Engineer: What stands out at the site is a phenylalanine on a target helix, with the binder gathered around its ring. The target is YigP, a gammaproteobacterial protein whose gene clusters with ubiquinone biosynthetic genes.

Target sequence: MPFTPLVTAGIETALNTFLWRDKALKPARQRLLGKVLRVQLQDFATPVVLVFSERQVDVLSAWDGEADCTVITRLSVLPKLRNRQQLTALIRSGDLEVQGDLQVVQNMSPCATWQSLIPLNCWRPIPGDIVGRRRR

Starting 70-residue minibinder: PPPGAAGISAEEFRRRIRRILRRMRDELDEFIRRLRRREEEGEEDEEDEDRELFLLILRAPLYTIAAAAS

Predicted structure:
């Protein structure tokens, strides 16, 4: 089921209202500049794609290019997305999956890598599970 | 898909969006207060702060889609 323009506009309005509200967020916005974050909710066939630019975040329901980071989760996980400690538990349990270029996450946290918070067995490679005529 | 997609008016959806915006404003204001407190106390941890902001960013699509789906 595709998201209606009303839903994507609502998400876009929320993000743009709040990410540019306070100058304290400018360093974080600059670290996200030029990045594409795909949020795939397993409840729906259509992703939510966030495109970060210098002056705004665009919210799309389709994206032809690559995403720098893809987050796969479900709506029921929302109450558990409250703090960092729950994030690690959610990744370990498989309730939240993060794929893609870790640089997006590392640029948000230059002092430590995202990988130190996620067990290696929960990290999956970028899609491409068929190479040539078979896996590997 | 669930038949609930036909169950709310555009006016009701707009009311739910306004409530979401107020909630996220409060969450952002609290995040900013914590960030400034840590800076004043010399206990800055950019990794934790960036991860907290990342989680706030993720909640925007989830809150909005949940409001549309109910």
């Amino acid at each position: 089921m595709p998201f209606t323009p009303l839903v994507t506009a609502g998400i876009e309005t929320a993000l743009n209202t709040f990410l540019w509200r306070d100058k304290a967020l400018k360093p974080a916005r600059q670290r996200l500049l030029g990045k594409v974050l795909r949020v795939q909710l397993q409840d729906f066939a259509t992703p939510v794609v966030l495109v970060f630019s210098e002056r705004q975040v665009d919210v799309l329901s389709a994206w032809d290019g690559e995403a720098d980071c893809t987050v796969i989760t479900r709506l029921s996980v929302l109450p558990k997305l409250r703090n960092r400690q729950q994030l690690t538990a959610l990744i370990r349990s498989g309730d939240l999956e993060v794929q893609g270029d870790l640089q997006v996450v590392q640029n948000m946290s230059p002092c430590a890598t995202w990988q130190s918070l996620i067990p290696l067995n929960c990290w999956r490679p970028i899609p491409g599970d068929i190479v040539g005529r078979r896996r590997r | 898909p669930p038949p609930g997609a036909a169950g709310i008016s555009a006016e009701e959806f707009r009311r739910r969006i306004r409530r979401i915006l107020r909630r996220m404003r409060d969450e952002l204001d609290e995040f900013i207060r914590r960030l400034r407190r840590r800076e004043e106390e010399g206990e800055e941890d950019e990794e934790d702060e960036d991860r907290e902001l990342f989680l706030l960013i993720l909640r925007a699509p989830l809150y909005t889609i949940a409001a549309a789906a109910s």

Analyst: That is the target's F18, which the binder's first helix meets with L21, M24 and L28. The second helix lies along a hydrophobic surface bordered by the target's R31 and R84. All structures and binding outcomes here are computed, not measured.

Engineer: With the starting design as the baseline, is the replacement L35I predicted to weaken binding?

Analyst: No, predicted binding is about unchanged. Leucine only grazes the target's A24, and isoleucine finds no lasting contact, so little seems at stake. The baseline stays.

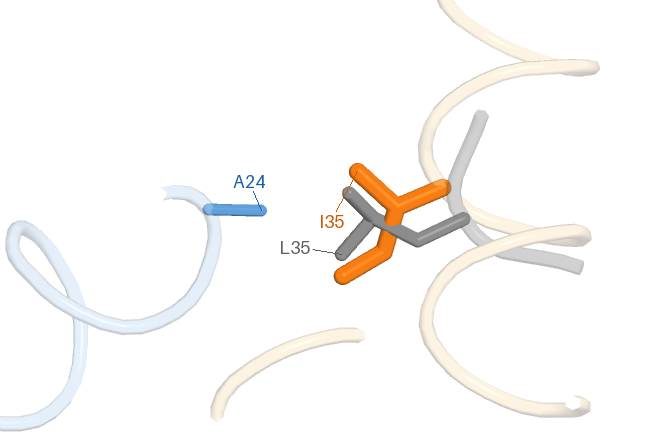
L35I beside the target's A24, with the old side chain gray, the new one orange and target residues blue. These views use one predicted model apiece and draw its polar contacts as dashes; a bond that most other predictions lack is treated as absent in the text.

Engineer: Do D48N, D50N and F54I give better predicted affinity than the baseline?

Analyst: No, far poorer, so they are dropped. The aspartates formed salt bridges with the target's R84 and R31, and F54 rested against its V71 and M108. The variant removes both charges and the ring together, and with no reliable pose, the cause can't be singled out.

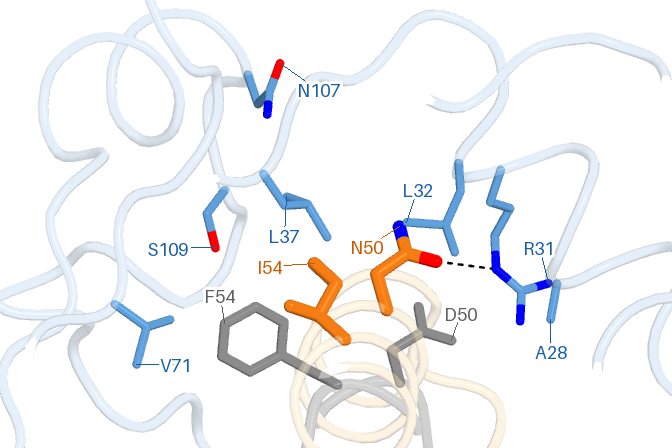
F54I and D50N near the target's R31, L37 and V71.

Engineer: What are L28A and P61Q expected to do to binding?

Analyst: Impair it severely, so neither stays. L28 covered the target's F18, R21 and L25, while P61 sat against its I11 and V48. The variant has no dependable pose. Shrinking one hydrophobic contact and making another polar could each contribute.

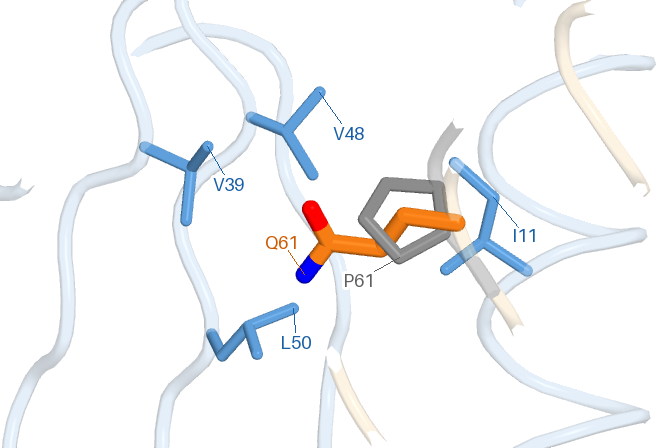
P61Q among the target's I11, V39, V48 and L50.

Engineer: Will L21Q, F31W and E47N let the binder engage more strongly?

Analyst: No, less strongly in the prediction, and the baseline holds. Position 21 trades packing on the target's A14 and F18 for a hydrogen bond to its T17. W31 still meets the target's L25, and position 47 has no stable partner either way. The polar glutamine is a plausible cause, though it isn't tested alone.

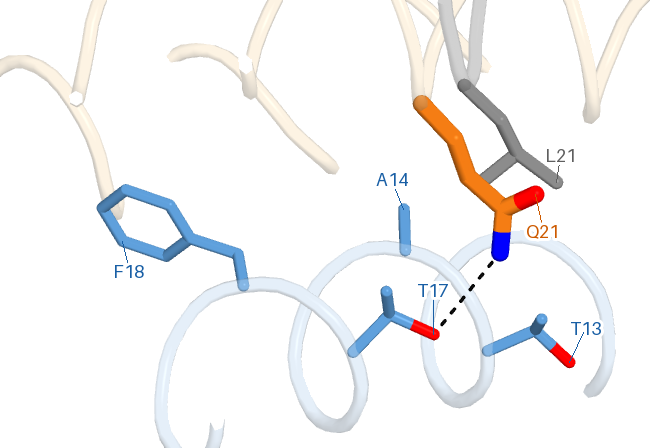
L21Q near the target's A14, T17 and F18.

Engineer: Does E46P make it a weaker binder?

Analyst: No, a stronger one by prediction, and this becomes the baseline. Glutamate had no regular partner, and proline just brushes the target's P127. Binder R51 and L55 gain packing on the target's L87 and R84 respectively, while L21 and I57 lose some. Proline may help shape the start of the second helix, but its own contact explains little.

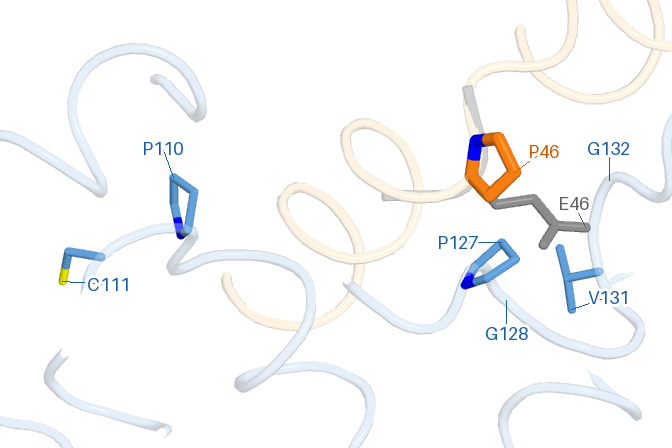
E46P near the target's P110, P127 and G128.

Engineer: Do A5L, R25G and D48R raise affinity over that baseline?

Analyst: Yes, predicted affinity is better, and all three carry forward. L5 reaches the target's L6, where alanine had no stable contact. Glycine removes a positive charge from beside the target's R21, which may relieve repulsion. R48 gives up the salt bridge to the target's R84, so that pair appears dispensable. The credit belongs to the group.

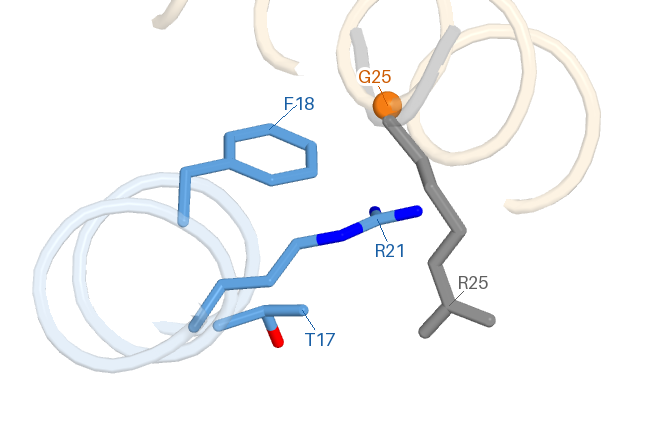
R25G beside the target's T17, F18 and R21.

Engineer: What about I17F, R51Q and P61I and binding?

Analyst: They are predicted to improve it, and join the baseline. Isoleucine 17 scarcely reached the target's G10, whereas F17 lies across its G10, T13 and A14, where small side chains leave room for a ring. Q51 exchanges packing on the target's L87 and V104 for contacts that include a hydrogen bond to its R84. I61 keeps the target's I11 and V48 and adds its L50. The pose also shifts, so no single replacement can claim the gain.

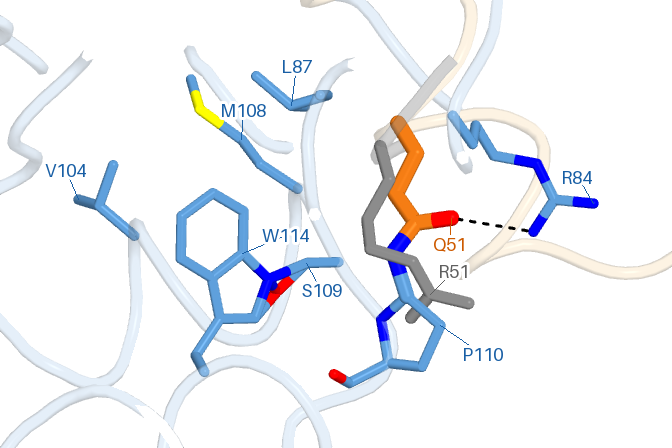
R51Q near the target's R84, L87, V104, S109 and P110.

Engineer: Will L21V make the binder engage more strongly?

Analyst: No, about as strongly in the model, so leucine stays. Valine loses the target's A14 but keeps its F18. A shorter hydrophobic side chain seems sufficient here.

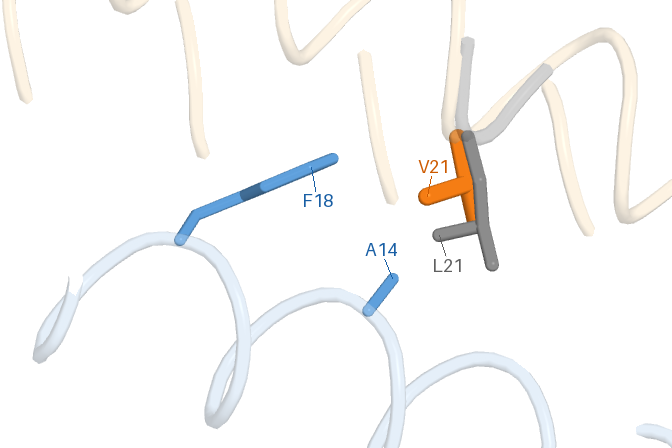
L21V beside the target's A14 and F18.

Engineer: Do A10I, F31L and E47N weaken binding?

Analyst: Yes, it is predicted to be much weaker, and they are discarded. Binder F31 leaned on the target's L25, while A10 only skimmed its L6, and E47 its N107 and S109. No trustworthy pose emerges, and those modest contacts don't explain so large a loss. Both variants with E47N fare poorly, but both also change F31.

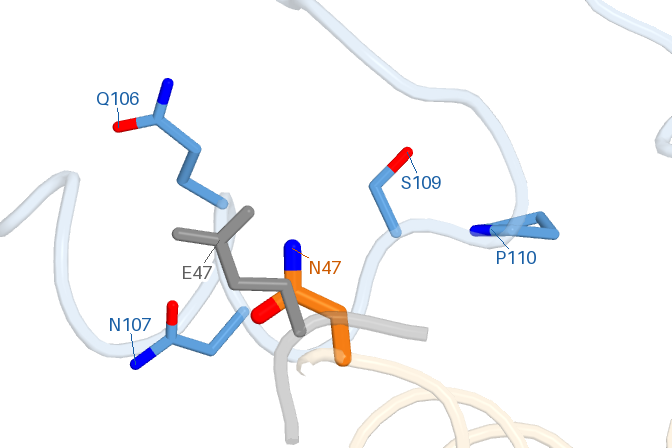
E47N near the target's N107, S109 and P110.

Engineer: Do M24I, D50L and T64M beat the baseline on affinity?

Analyst: No, computed affinity is poorer, so the baseline stands. I24 still meets the target's F18. Leucine 50 packs on the target's R31, L32 and V104 but cannot form aspartate's salt bridge, and binder E49 loses its own bridge to that arginine. M64 keeps the target's I11 and loses its G10. Which change costs most is unresolved.

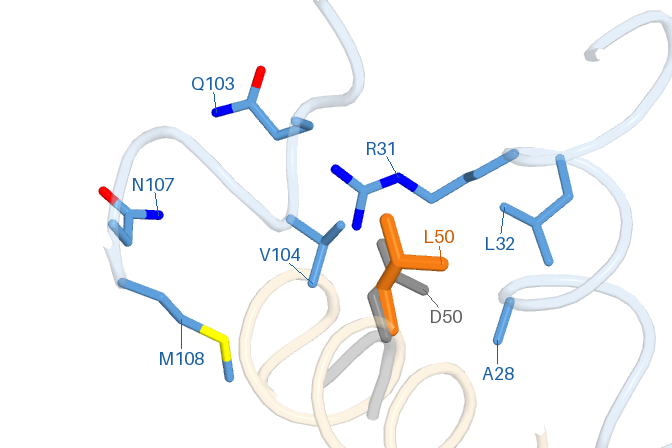
D50L near the target's R31, L32, V104 and N107.

Engineer: And the effect of I32L with F54A on binding?

Analyst: They impair it in the prediction and are left behind. Position 32 keeps the target's D22 but loses its R21 and L25. F54 lay against the target's V71, L87 and M108, whereas alanine meets its T113 and L117 in a shifted pose. Removing the ring may leave too little bulk to hold that arrangement.

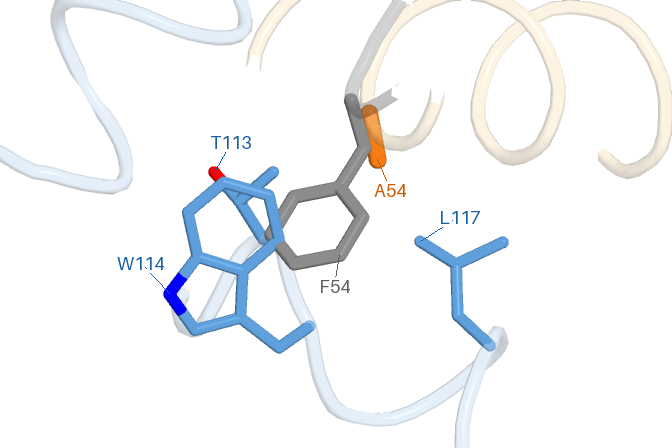
F54A near the target's T113, W114 and L117, with the old binder laid onto the new pose.

Engineer: Will D50M and Y63Q strengthen engagement?

Analyst: No, it is expected to be about the same, and the baseline is kept. Methionine packs on the target's A28, R31 and L32, and glutamine takes over tyrosine's contact with its L78. The salt bridges from binder positions 49 and 50 disappear again, so their loss alone probably doesn't explain the D50L variant.

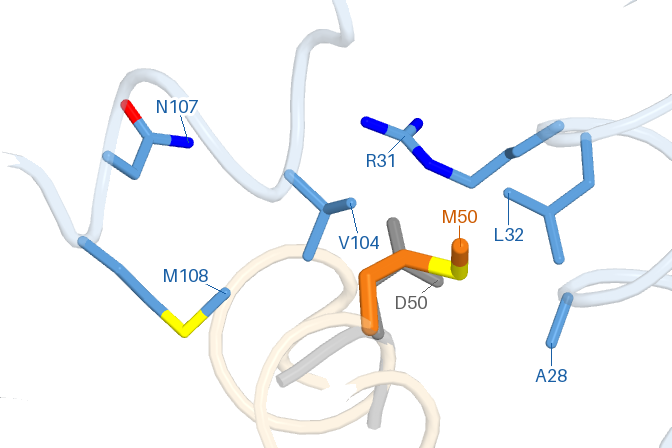
D50M near the target's A28, R31 and L32.

Engineer: Is the binder weaker with I32V, E49D and I65K?

Analyst: No, modelled binding hardly changes, and none is adopted. V32 retains the target's D22 and L25, while the shorter D49 loses the bridge to its R31. K65 gives up the target's F3 and L75 but packs on its I11, L41, F44 and V48. Lysine's long carbon chain may stand in for isoleucine.

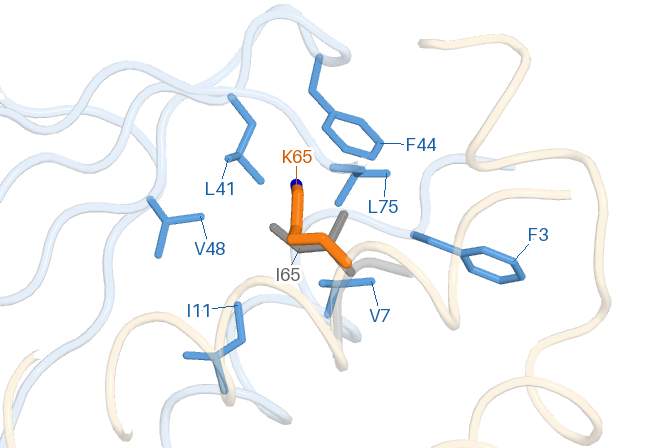
I65K among the target's I11, L41, F44 and V48.

Engineer: Do L28F and A60T give better affinity than the baseline?

Analyst: Yes, better predicted affinity, and both are carried forward. Leucine spread over the target's F18, R21 and L25, while phenylalanine concentrates on F18. Position 60 moves from that ring to the target's L15, and binder L35 gains its L25. Packing between the aromatic rings may help, though threonine could contribute too.

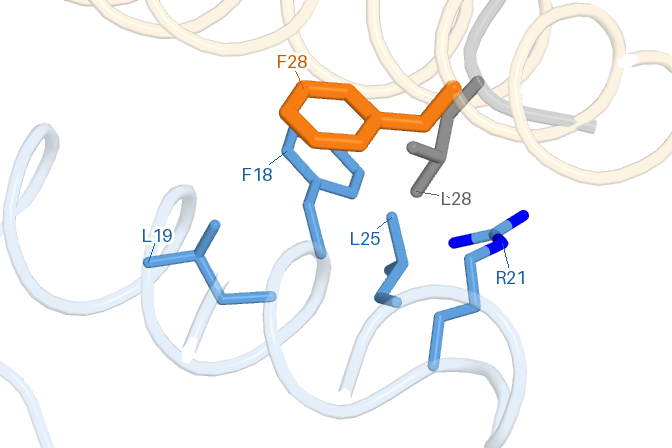
L28F near the target's F18, L19, R21 and L25.

Engineer: What do D29E, R36K and I65Y do for binding?

Analyst: They have no clear predicted effect, so the baseline remains. E29 and K36 keep their charges and their salt bridges to the target's R21 and D22 respectively. Tyrosine adds the target's V7 and V48 to isoleucine's contacts, but binder L5, F13 and F17 lose packing, which may offset it.

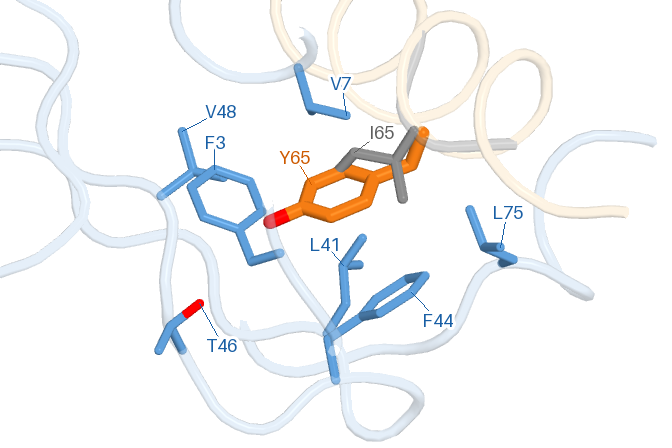
I65Y among the target's F3, V7, L41, F44, V48 and L75.

Engineer: Will L5G, A10D and F17Y tighten the binder's hold?

Analyst: No, the predicted hold is similar, and they aren't retained. Glycine loses leucine's contacts with the target's F3 and F44, while D10 settles against its L6. Y17 still packs on the target's G10 and adds hydrogen bonds to its backbone at G10 and A14. Gains and losses may cancel.

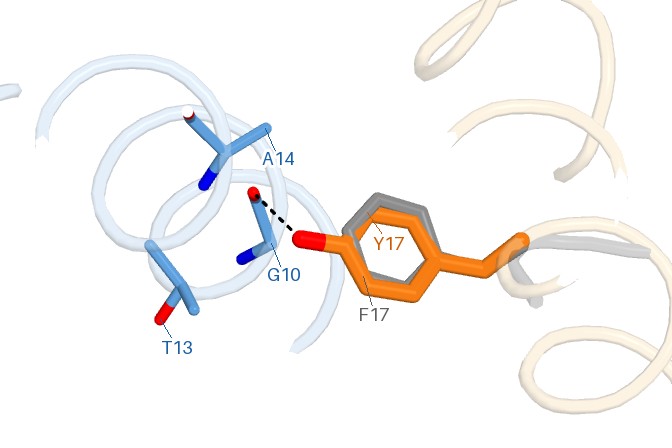
F17Y beside the target's G10, T13 and A14.

Engineer: Do I32G and Y63A weaken binding?

Analyst: No, computed binding stays about level, as does the baseline's sequence. G32 makes only glancing contact with the target's D22, A24 and L25, and A63 with its L78. Binder F28 picks up the target's L25, perhaps compensating. Since position 32 tolerates this, F54A looks the likelier cause of the earlier loss with I32L.

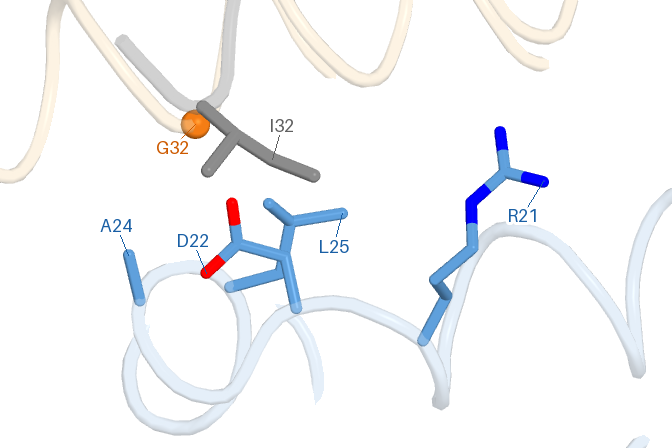
I32G near the target's R21, D22, A24 and L25.

Engineer: Is affinity better than the baseline's with F54R, T64V and I65V?

Analyst: No, about equal by prediction, so they are set aside. Arginine leaves the ring's contacts with the target's L37, V71, L87 and V104 and meets its L102. V64 adds the target's G10 to I11, and V65 keeps isoleucine's partners. The contacts don't explain this tolerance at 54, but a ring is evidently not required in this combination.

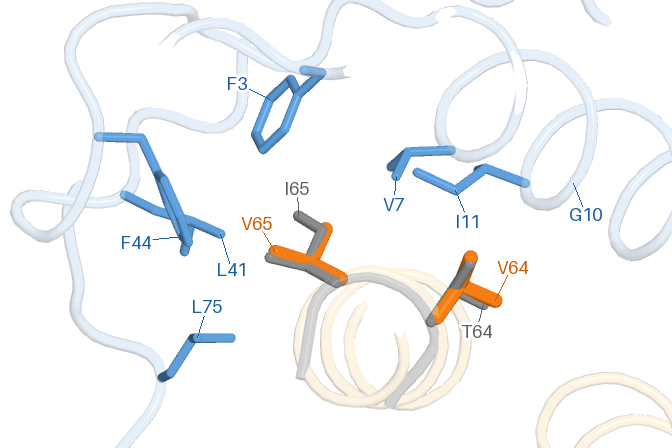
I65V and T64V near the target's F3, G10, I11, L41, F44 and L75.

Engineer: How do P46V, L55A and I61Q affect binding?

Analyst: They are predicted to impair it greatly, and the baseline stays. V46 packs on the target's R31, which proline only grazed. L55 lay against the target's L81, N83 and L87, but alanine hardly reaches even L87. Q61 puts an amide among the target's I11, V39 and L50. Both variants with glutamine there fare very poorly, suggesting a cost for burying a polar group, though neither isolates it.

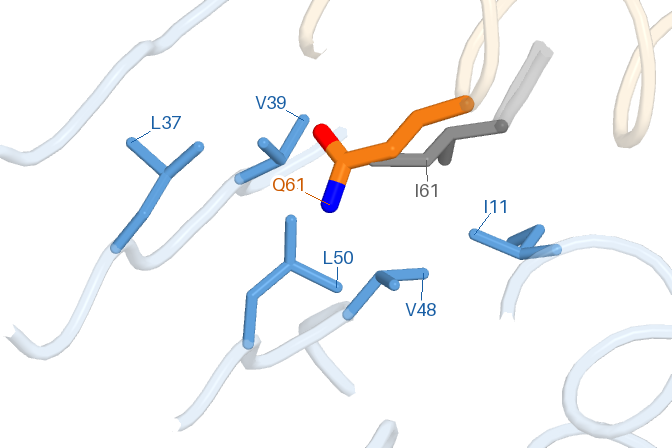
I61Q among the target's I11, V39, V48 and L50.

Engineer: Which design comes out best overall?

Analyst: The one carrying A5L, I17F, R25G, L28F, E46P, D48R, R51Q, A60T and P61I. It is predicted to bind far better than the start, with a confidently modelled interface.

Final sequence: PPPGLAGISAEEFRRRFRRILRRMGDEFDEFIRRLRRREEEGEEDPEREDQELFLLILRTILYTIAAAAS

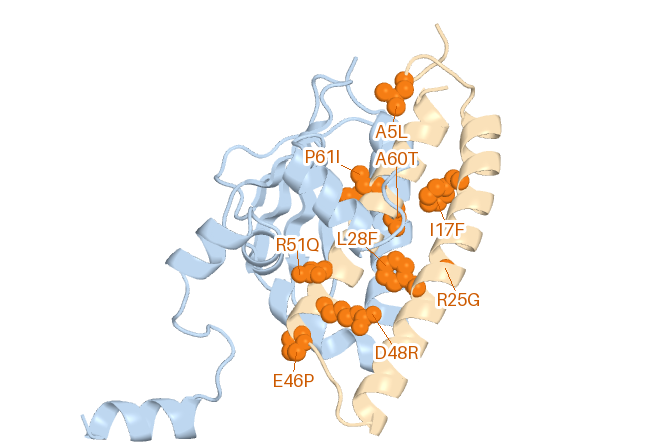
The whole final complex, with the target pale blue, the binder pale orange and side chains that differ from the start as orange spheres.

Engineer: So what does this target want from a binder?

Analyst: The predictions favor hydrophobic coverage from both helices. On the first, that means a ring at 17 over the target's G10 and A14, and nonpolar side chains at 21, 24 and 28 around its F18. On the second, binder F54, L55, I57, L58, I61, L62 and I65 cover the surface that includes the target's I11, L15, L41, V71 and L87. Proline at 46 is the only gain shown by a lone replacement.

At the edges, the favored design pairs binder D29 and R36 with the target's R21 and D22, has no positive charge at 25, and offers glutamine 51 to the target's R84. The salt bridges to the target's R31 appear optional, and positions 32, 63 and 65 accept varied side chains. On evidence from grouped replacements, the predictions argue against glutamine at 21 or 61, alanine at 28, 54 or 55, and changing F31 together with E47.